# Designing a minibinder against a DUF1573 domain-containing protein

An arginine stood on a helix at the middle of this site, with small alanines around it and a loop nearby. The target was a DUF1573 domain-containing protein from the Terrabacteria group, possibly just one domain of it, and the binder had 71 residues. All structures and outcomes here were computed predictions, with no experimental check.

Target sequence: MKETDLATLQHLASQYLIRHRSVLDVQSKLNESAARVSRALAHAVASCGCVQIRAERQRFPADVGLGDVRGFLSTHLYGELCERCREALEDEIGTTLFYLAAFCYITGLDLDAILRKERDRVSALGVYHLT

Starting binder: LEEALEELREAKDEDADDPQGFYNTYLAFFKAVDEAEGGDDFDYDDDDEEVNQLMVAANQVFSQYYFLYFA

Here is the predicted structure of the unmutated complex.
Amino acid sequence: MKETDLATLQHLASQYLIRHRSVLDVQSKLNESAARVSRALAHAVASCGCVQIRAERQRFPADVGLGDVRGFLSTHLYGELCERCREALEDEIGTTLFYLAAFCYITGLDLDAILRKERDRVSALGVYHLT
Amino acid sequence: LEEALEELREAKDEDADDPQGFYNTYLAFFKAVDEAEGGDDFDYDDDDEEVNQLMVAANQVFSQYYFLYFA
Repeated sequence: MKETDLATLQHLASQYLIRHRSVLDVQSKLNESAARVSRALAHAVASCGCVQIRAERQRFPADVGLGDVRGFLSTHLYGELCERCREALEDEIGTTLFYLAAFCYITGLDLDAILRKERDRVSALGVYHLT
Repeated sequence: LEEALEELREAKDEDADDPQGFYNTYLAFFKAVDEAEGGDDFDYDDDDEEVNQLMVAANQVFSQYYFLYFA
């Protein structure tokens, strides 16, 4: 069921690659799709206003009992996406997933297997994986 | 649109101590993209490869800025 969804997406990508059969073209489209995700976030901030970004430096206090370093780390993101901006961001992320699936198809990889491998690796390492 | 990208490139150097100012210029670039593509529609038509490549270039500038920003 879970692997069926990603396997289905990769199969669909193989069917729609008739016009984009070059791995170089898919690589270019994958890069462009990531930029379009950035555009959707920028629209939510600059045009809609449902979220705000405060681009402050992450800092750690030099010492002292007030120095809970976790209290100084910011996501930089404030507010909640409205329904329209959420949908737009989801749609652009979906396009990025499609071109990842297309890339996997052309290179002979299995996107669903890659997902399971990454899930297992993150689960085994816990919070330290992404530091 | 190319002018907005050039302003973003200049901001990377000029706003080295002002990450909010740099980010605001980054937002201004994407606002110009919205205006160039019709403004009122958030559509999925990505046929304009020149605009797409300018967005990729803007994100390269963004990454260069934050590479220098992280210790």

Step 1. Together, Pro19Leu, Met55Phe and Tyr65Phe outperformed the starting design in silico and became the running best. Binder Leu19 lay against target Ala55, as proline had, and Phe55 replaced methionine against target Arg39. Position 65 made no lasting contact either way. An aromatic ring can stack on arginine's flat guanidinium group, which may have helped, but no substitution could be credited alone.

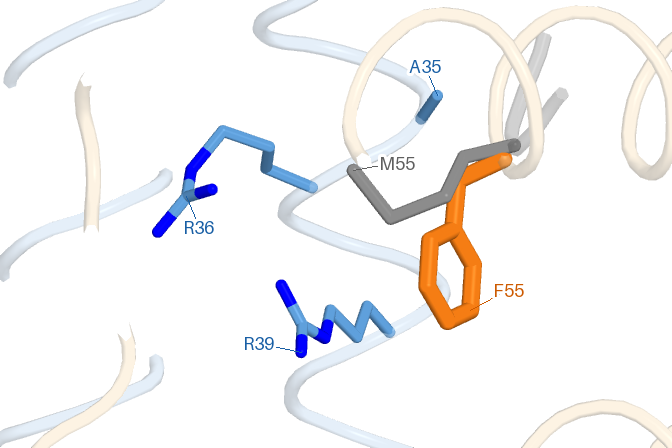
Met55Phe beside target Ala35, Arg36 and Arg39, with the old side chain gray, the new one orange and target residues blue. Dashes in these pictures mark polar contacts in a single prediction; the description keeps to bonds found in a majority of the models.

Step 2. Phe30Tyr was predicted to boost binding and was carried forward. On the binder's second helix, the ring kept its contacts with target Arg39, Ala42, His43 and Ala46, while gaining hydrogen bonds to His43 and Ser47. The added hydroxyl apparently found polar partners at no cost to the packing.

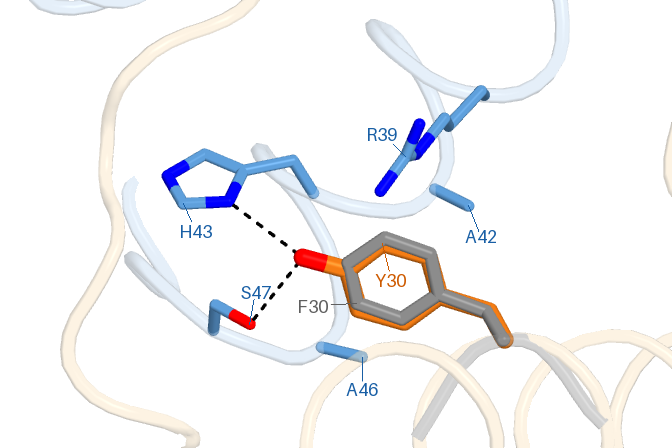
Phe30Tyr with target Arg39, Ala42, His43, Ala46 and Ser47.

Step 3. With Phe55Leu, the design underperformed the running best in silico by a wide margin. Leucine still touched target Arg39 from the third helix, but binder Tyr30 lost its hold on target His43 and Ala46. New polar contacts from binder Asp34 did not compensate. The smaller, nonaromatic side chain may have seated the binder differently.

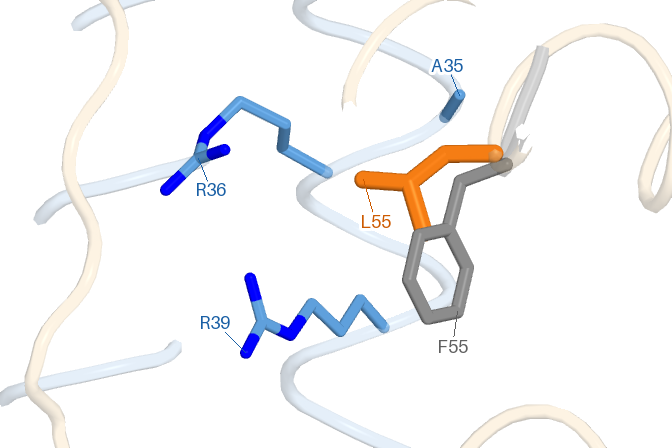
Phe55Leu near target Ala35, Arg36 and Arg39.

Step 4. Gln20Glu, Tyr44Trp and Asn59Val were jointly predicted to diminish binding greatly. Binder Gln20 had hydrogen-bonded to the backbone of target Ile53 and Ala55; glutamate, lacking an amide donor, held only Ala55, bonding through its own backbone. Trp44 lost tyrosine's hydrogen bond to target His43, and Val59 could not reproduce asparagine's bond to target Ser38. Any of these losses could have contributed.

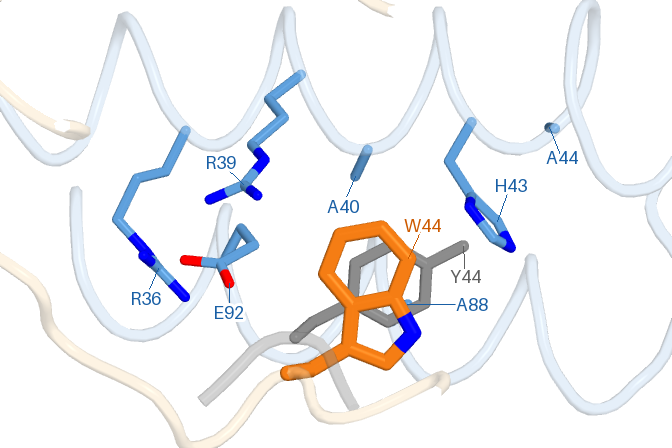
Tyr44Trp among target Arg36, Ala40, His43 and Ala88.

Step 5. Tyr44Phe left predicted binding about the same and was not kept. This binder loop residue retained its backbone hydrogen bond to target Arg36 but lost its contacts with Ala40, His43 and Ala88. Those side-chain contacts seemed dispensable.

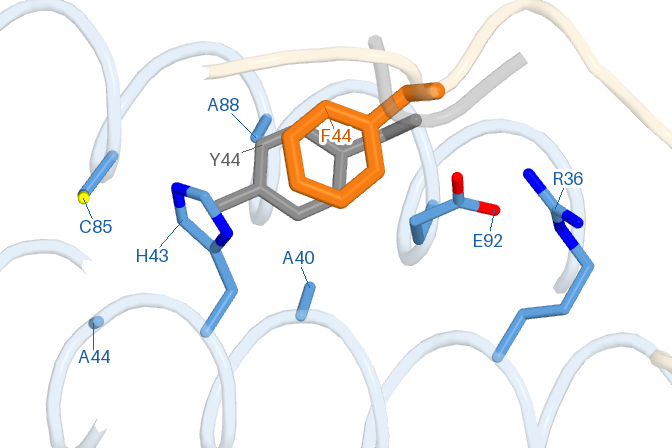
Tyr44Phe near target Arg36, Ala40, His43 and Ala88.

Step 6. The pair Leu1Met and Phe67Leu outperformed the running best in silico and took its place. Neither the binder's first residue nor position 67, on its third helix, touched the target steadily before or after. Binder Phe42 regained a contact with target Ala88, but the contacts offered no clear explanation.

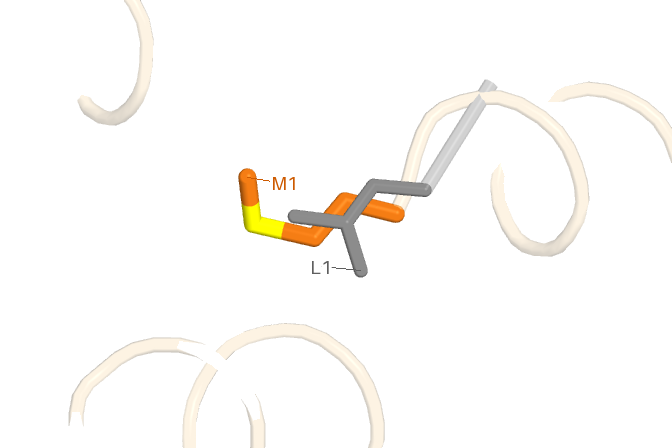
Leu1Met, with no target residue close enough to be drawn.

Step 7. A large drop in predicted binding followed Asn52Tyr, Asn59Ile and Tyr69Asp. Binder Asn52 had hydrogen-bonded to target Glu32 and Arg36, Asn59 had bonded to Ser38, and Tyr69 had rested on Arg57. The variant could not be placed reliably on the target, so its new contacts were unknown and the blame could not be divided.

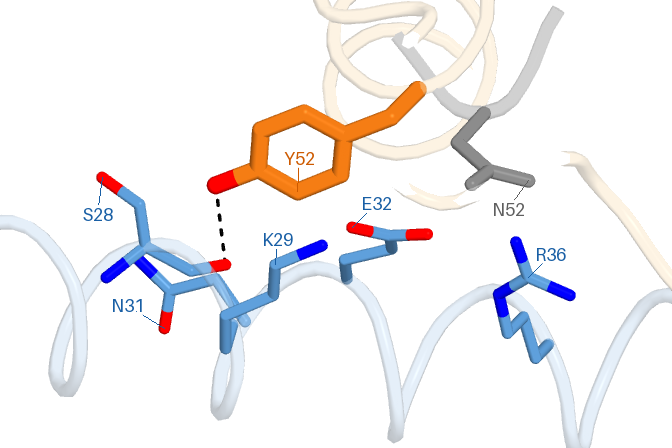
Asn52Tyr near target Lys29, Asn31, Glu32 and Arg36.

Step 8. Gln53Arg, Val56Arg and Asn59His, all on the binder's third helix, underperformed badly in silico. Position 53 went from grazing the target to no stable contact. Arg56 gained a salt bridge to target Glu32 but lost valine's packing on Asn31, while His59 preserved the hydrogen bond to Ser38. Binder Glu37 and Asp46 lost their salt bridges to target Arg39 and Arg36. The three larger side chains may have crowded this face.

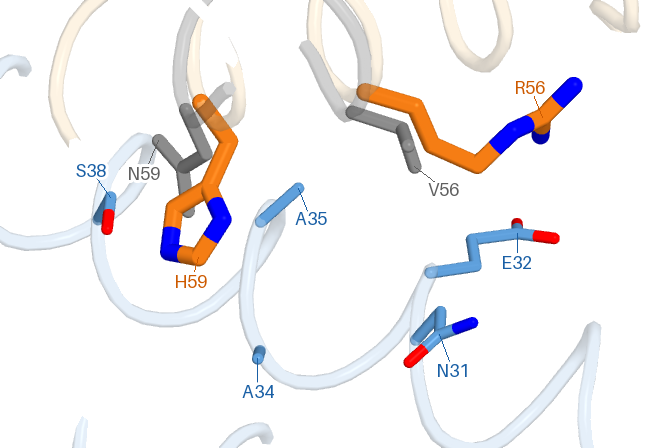
Asn59His and Val56Arg with target Asn31, Glu32, Ala34, Ala35 and Ser38.

Step 9. Tyr44Phe, now made on the design from step 6, again roughly matched the running best in silico and was set aside. Here tyrosine had touched only target Arg39, whereas phenylalanine also reached Ala40 and His43 and made a backbone hydrogen bond to Arg36. Binder Glu37 lost its salt bridge to Arg39. Contacts around this loop could evidently shift with little predicted consequence.

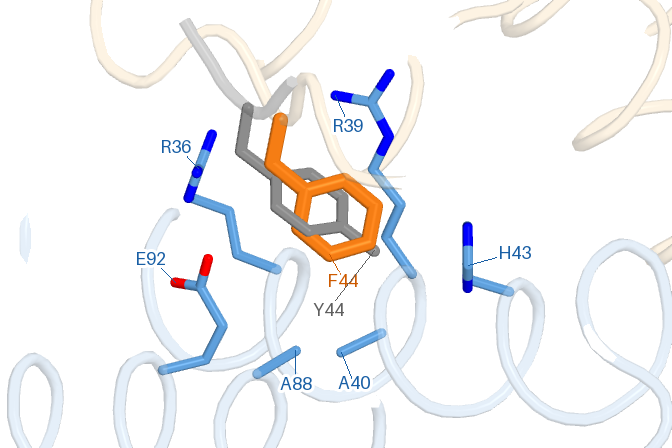
Tyr44Phe with target Arg36, Arg39, Ala40 and His43.

Step 10. Tyr26Leu with Glu37Asp was predicted to diminish binding sharply. Binder Tyr26 had covered target Ala42 and Glu37 had paired with Arg39, but neither shorter replacement kept a steady contact. Binder Tyr30 also lost its hydrogen bond to target Ser47 and some packing. Reduced reach was a plausible cause, although the two substitutions were not separated.

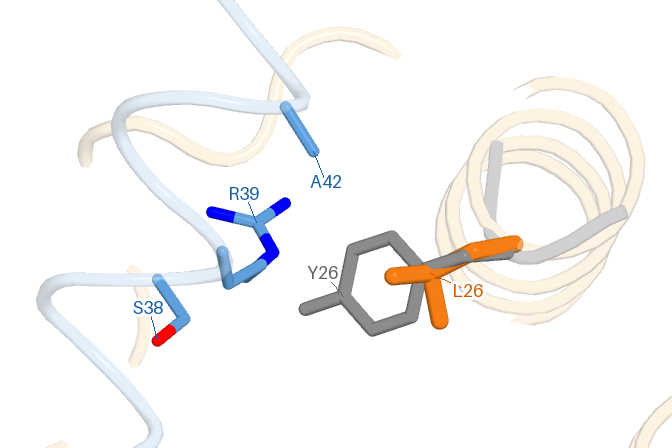
Tyr26Leu near target Ser38, Arg39 and Ala42.

Step 11. The combination of Tyr30Phe, Phe42Gly and Phe55Ile underperformed in silico. Binder Phe30 kept only target Arg39 and Ala42, losing the Ser47 hydrogen bond. Glycine abandoned the loop's packing on target His43, Arg84 and Ala88, while Ile55 touched Ala35 as well as Arg39. The result agreed with steps 2 and 3 but did not isolate the value of Phe42.

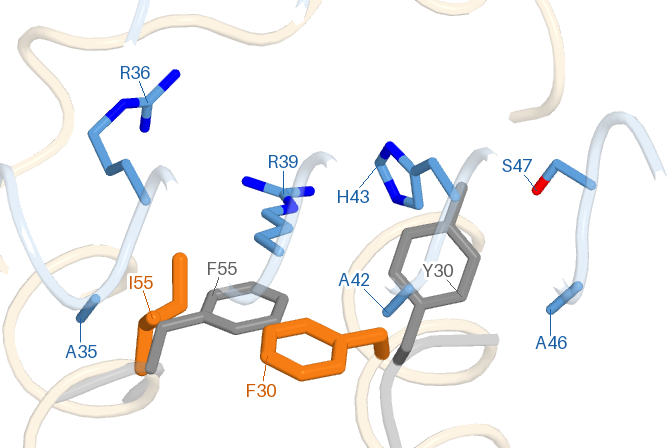
Tyr30Phe and Phe55Ile with target Ala35, Arg39, Ala42, His43 and Ser47.

Step 12. Leu27Lys, Glu37Arg and Asn59Trp were predicted to diminish binding severely. Binder Lys27 brought a charge to the nonpolar patch of target Val45 and Ala46 and lost leucine's contact with Ala42. Arg37 replaced a salt bridge with a like charge beside target Arg39. Trp59 lay across target Ala34, Ala35 and Ser38 without the earlier hydrogen bond. Each was a plausible liability.

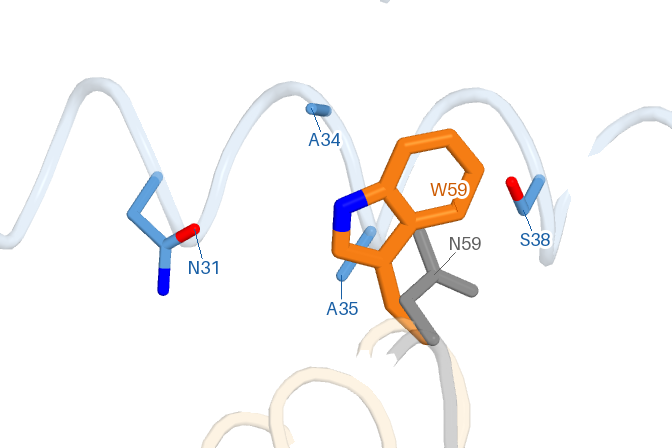
Asn59Trp beside target Asn31, Ala34, Ala35 and Ser38.

Step 13. On its own, Tyr23Glu heavily underperformed the running best in silico. Binder Tyr23 had leaned from the second helix onto target Ile53, and with glutamate there was no dependable binding arrangement. Trading a ring for a charge beside this hydrophobic residue probably removed an important anchor.

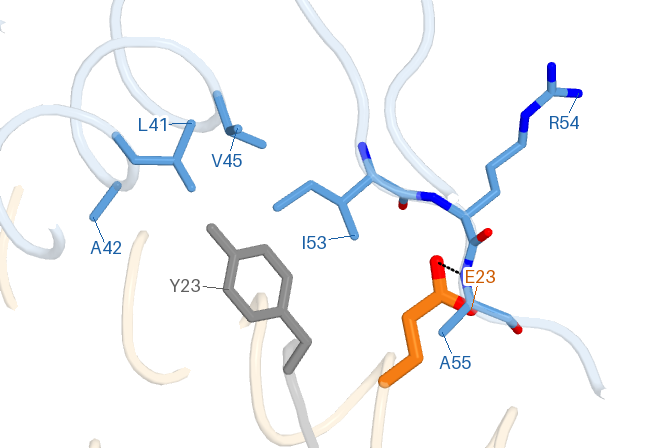
Tyr23Glu near target Leu41, Val45, Ile53 and Ala55.

Step 14. Predicted binding diminished with Leu19Gln, Tyr44Phe and Glu49Asp. Binder Gln19 still touched target Ala55, Phe44 spread its packing, and Asp49 kept the salt bridge to target Lys29. Elsewhere, binder Glu37 lost its salt bridge to target Arg39, and Tyr69 its backbone bond to Arg57. Since Tyr44Phe alone had been neutral, suspicion fell on the other two, though their own contacts did not explain the decline.

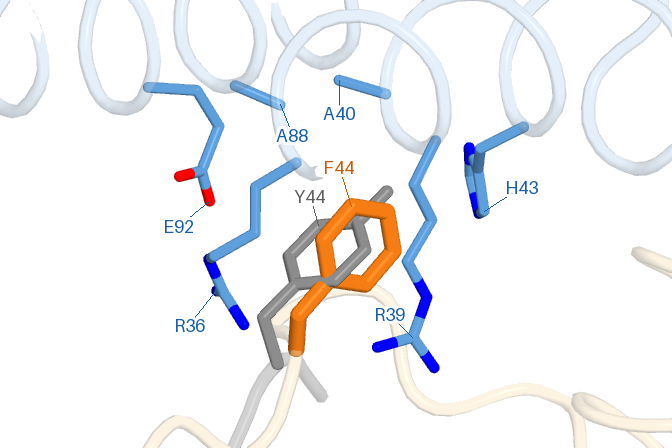
Tyr44Phe among target Arg36, Arg39, Ala40 and His43.

Step 15. Phe55Trp underperformed in silico. The larger ring still lay on target Arg39, but binder Tyr26 came away from target Ala42, and Phe42 from Ala88. Taken with step 3, this suggested that the position needed phenylalanine's particular size and shape, and that aromaticity alone was not enough.

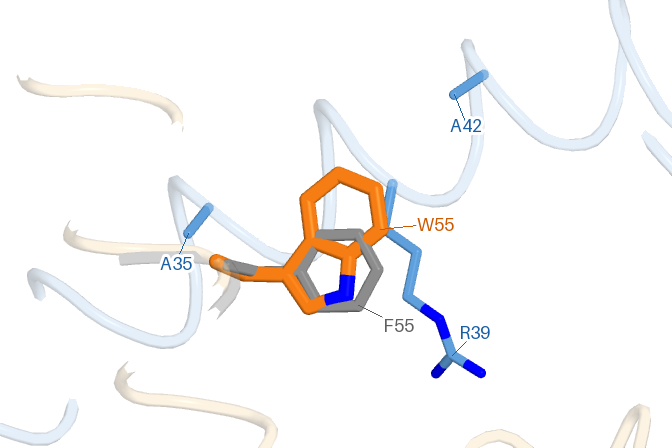
Phe55Trp with target Ala35, Arg39 and Ala42.

Step 16. Asp46Arg made no appreciable difference to predicted binding and was not adopted. In the binder's loop, aspartate had paired with target Arg36 while sitting near the like charge of Glu92. Arginine reversed that arrangement, pairing with Glu92 beside Arg36. Attraction and repulsion may have roughly balanced either way.

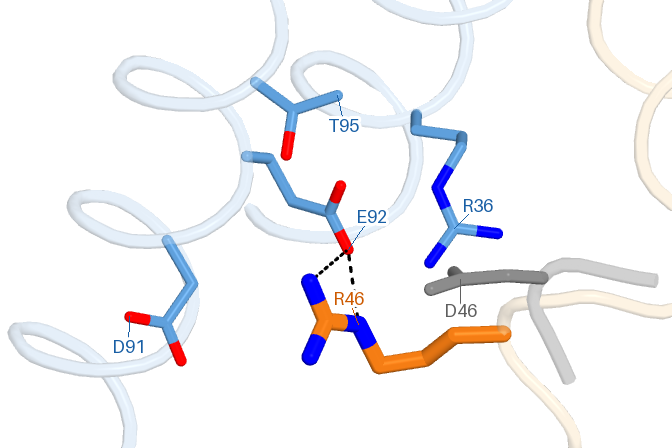
Asp46Arg near target Arg36, Asp91, Glu92 and Thr95.

The overall best was the design from step 6, carrying Leu1Met, Pro19Leu, Phe30Tyr, Met55Phe, Tyr65Phe and Phe67Leu. It far outperformed the starting design in silico, and its interface was predicted with confidence.

Final binder: MEEALEELREAKDEDADDLQGFYNTYLAFYKAVDEAEGGDDFDYDDDDEEVNQLFVAANQVFSQFYLLYFA

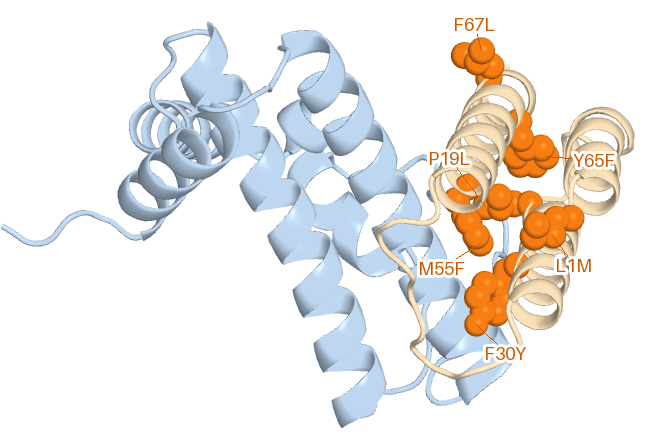
The whole final complex, with the target pale blue, the binder pale orange and side chains that differ from the start as orange spheres.

The predictions favored a binder that laid well-fitted rings on this target. Single substitutions gave the firmest evidence: tyrosine at binder position 23 against target Ile53, tyrosine at 30 reaching from Arg39 to Ser47, and phenylalanine at 55 against Arg39.

Combined substitutions gave weaker support for the binder's other contacts. These were Tyr26 and Leu27 over the target's Ala42 patch, Phe42 against His43, Val56 against Asn31, and Glu37 paired with Arg39. They also included the amides of Gln20, Asn52 and Asn59, facing the target's loop backbone, Glu32 and Ser38, respectively. Binder position 44 accepted tyrosine or phenylalanine, and 46 accepted either charge.

The predictions argued against glutamate at binder position 23 and against leucine or tryptophan at 55. More tentatively, they disfavored positive charge at 27 or 37, shorter side chains at 26 and 37, and bulky or hydrophobic replacements for the third helix's asparagines.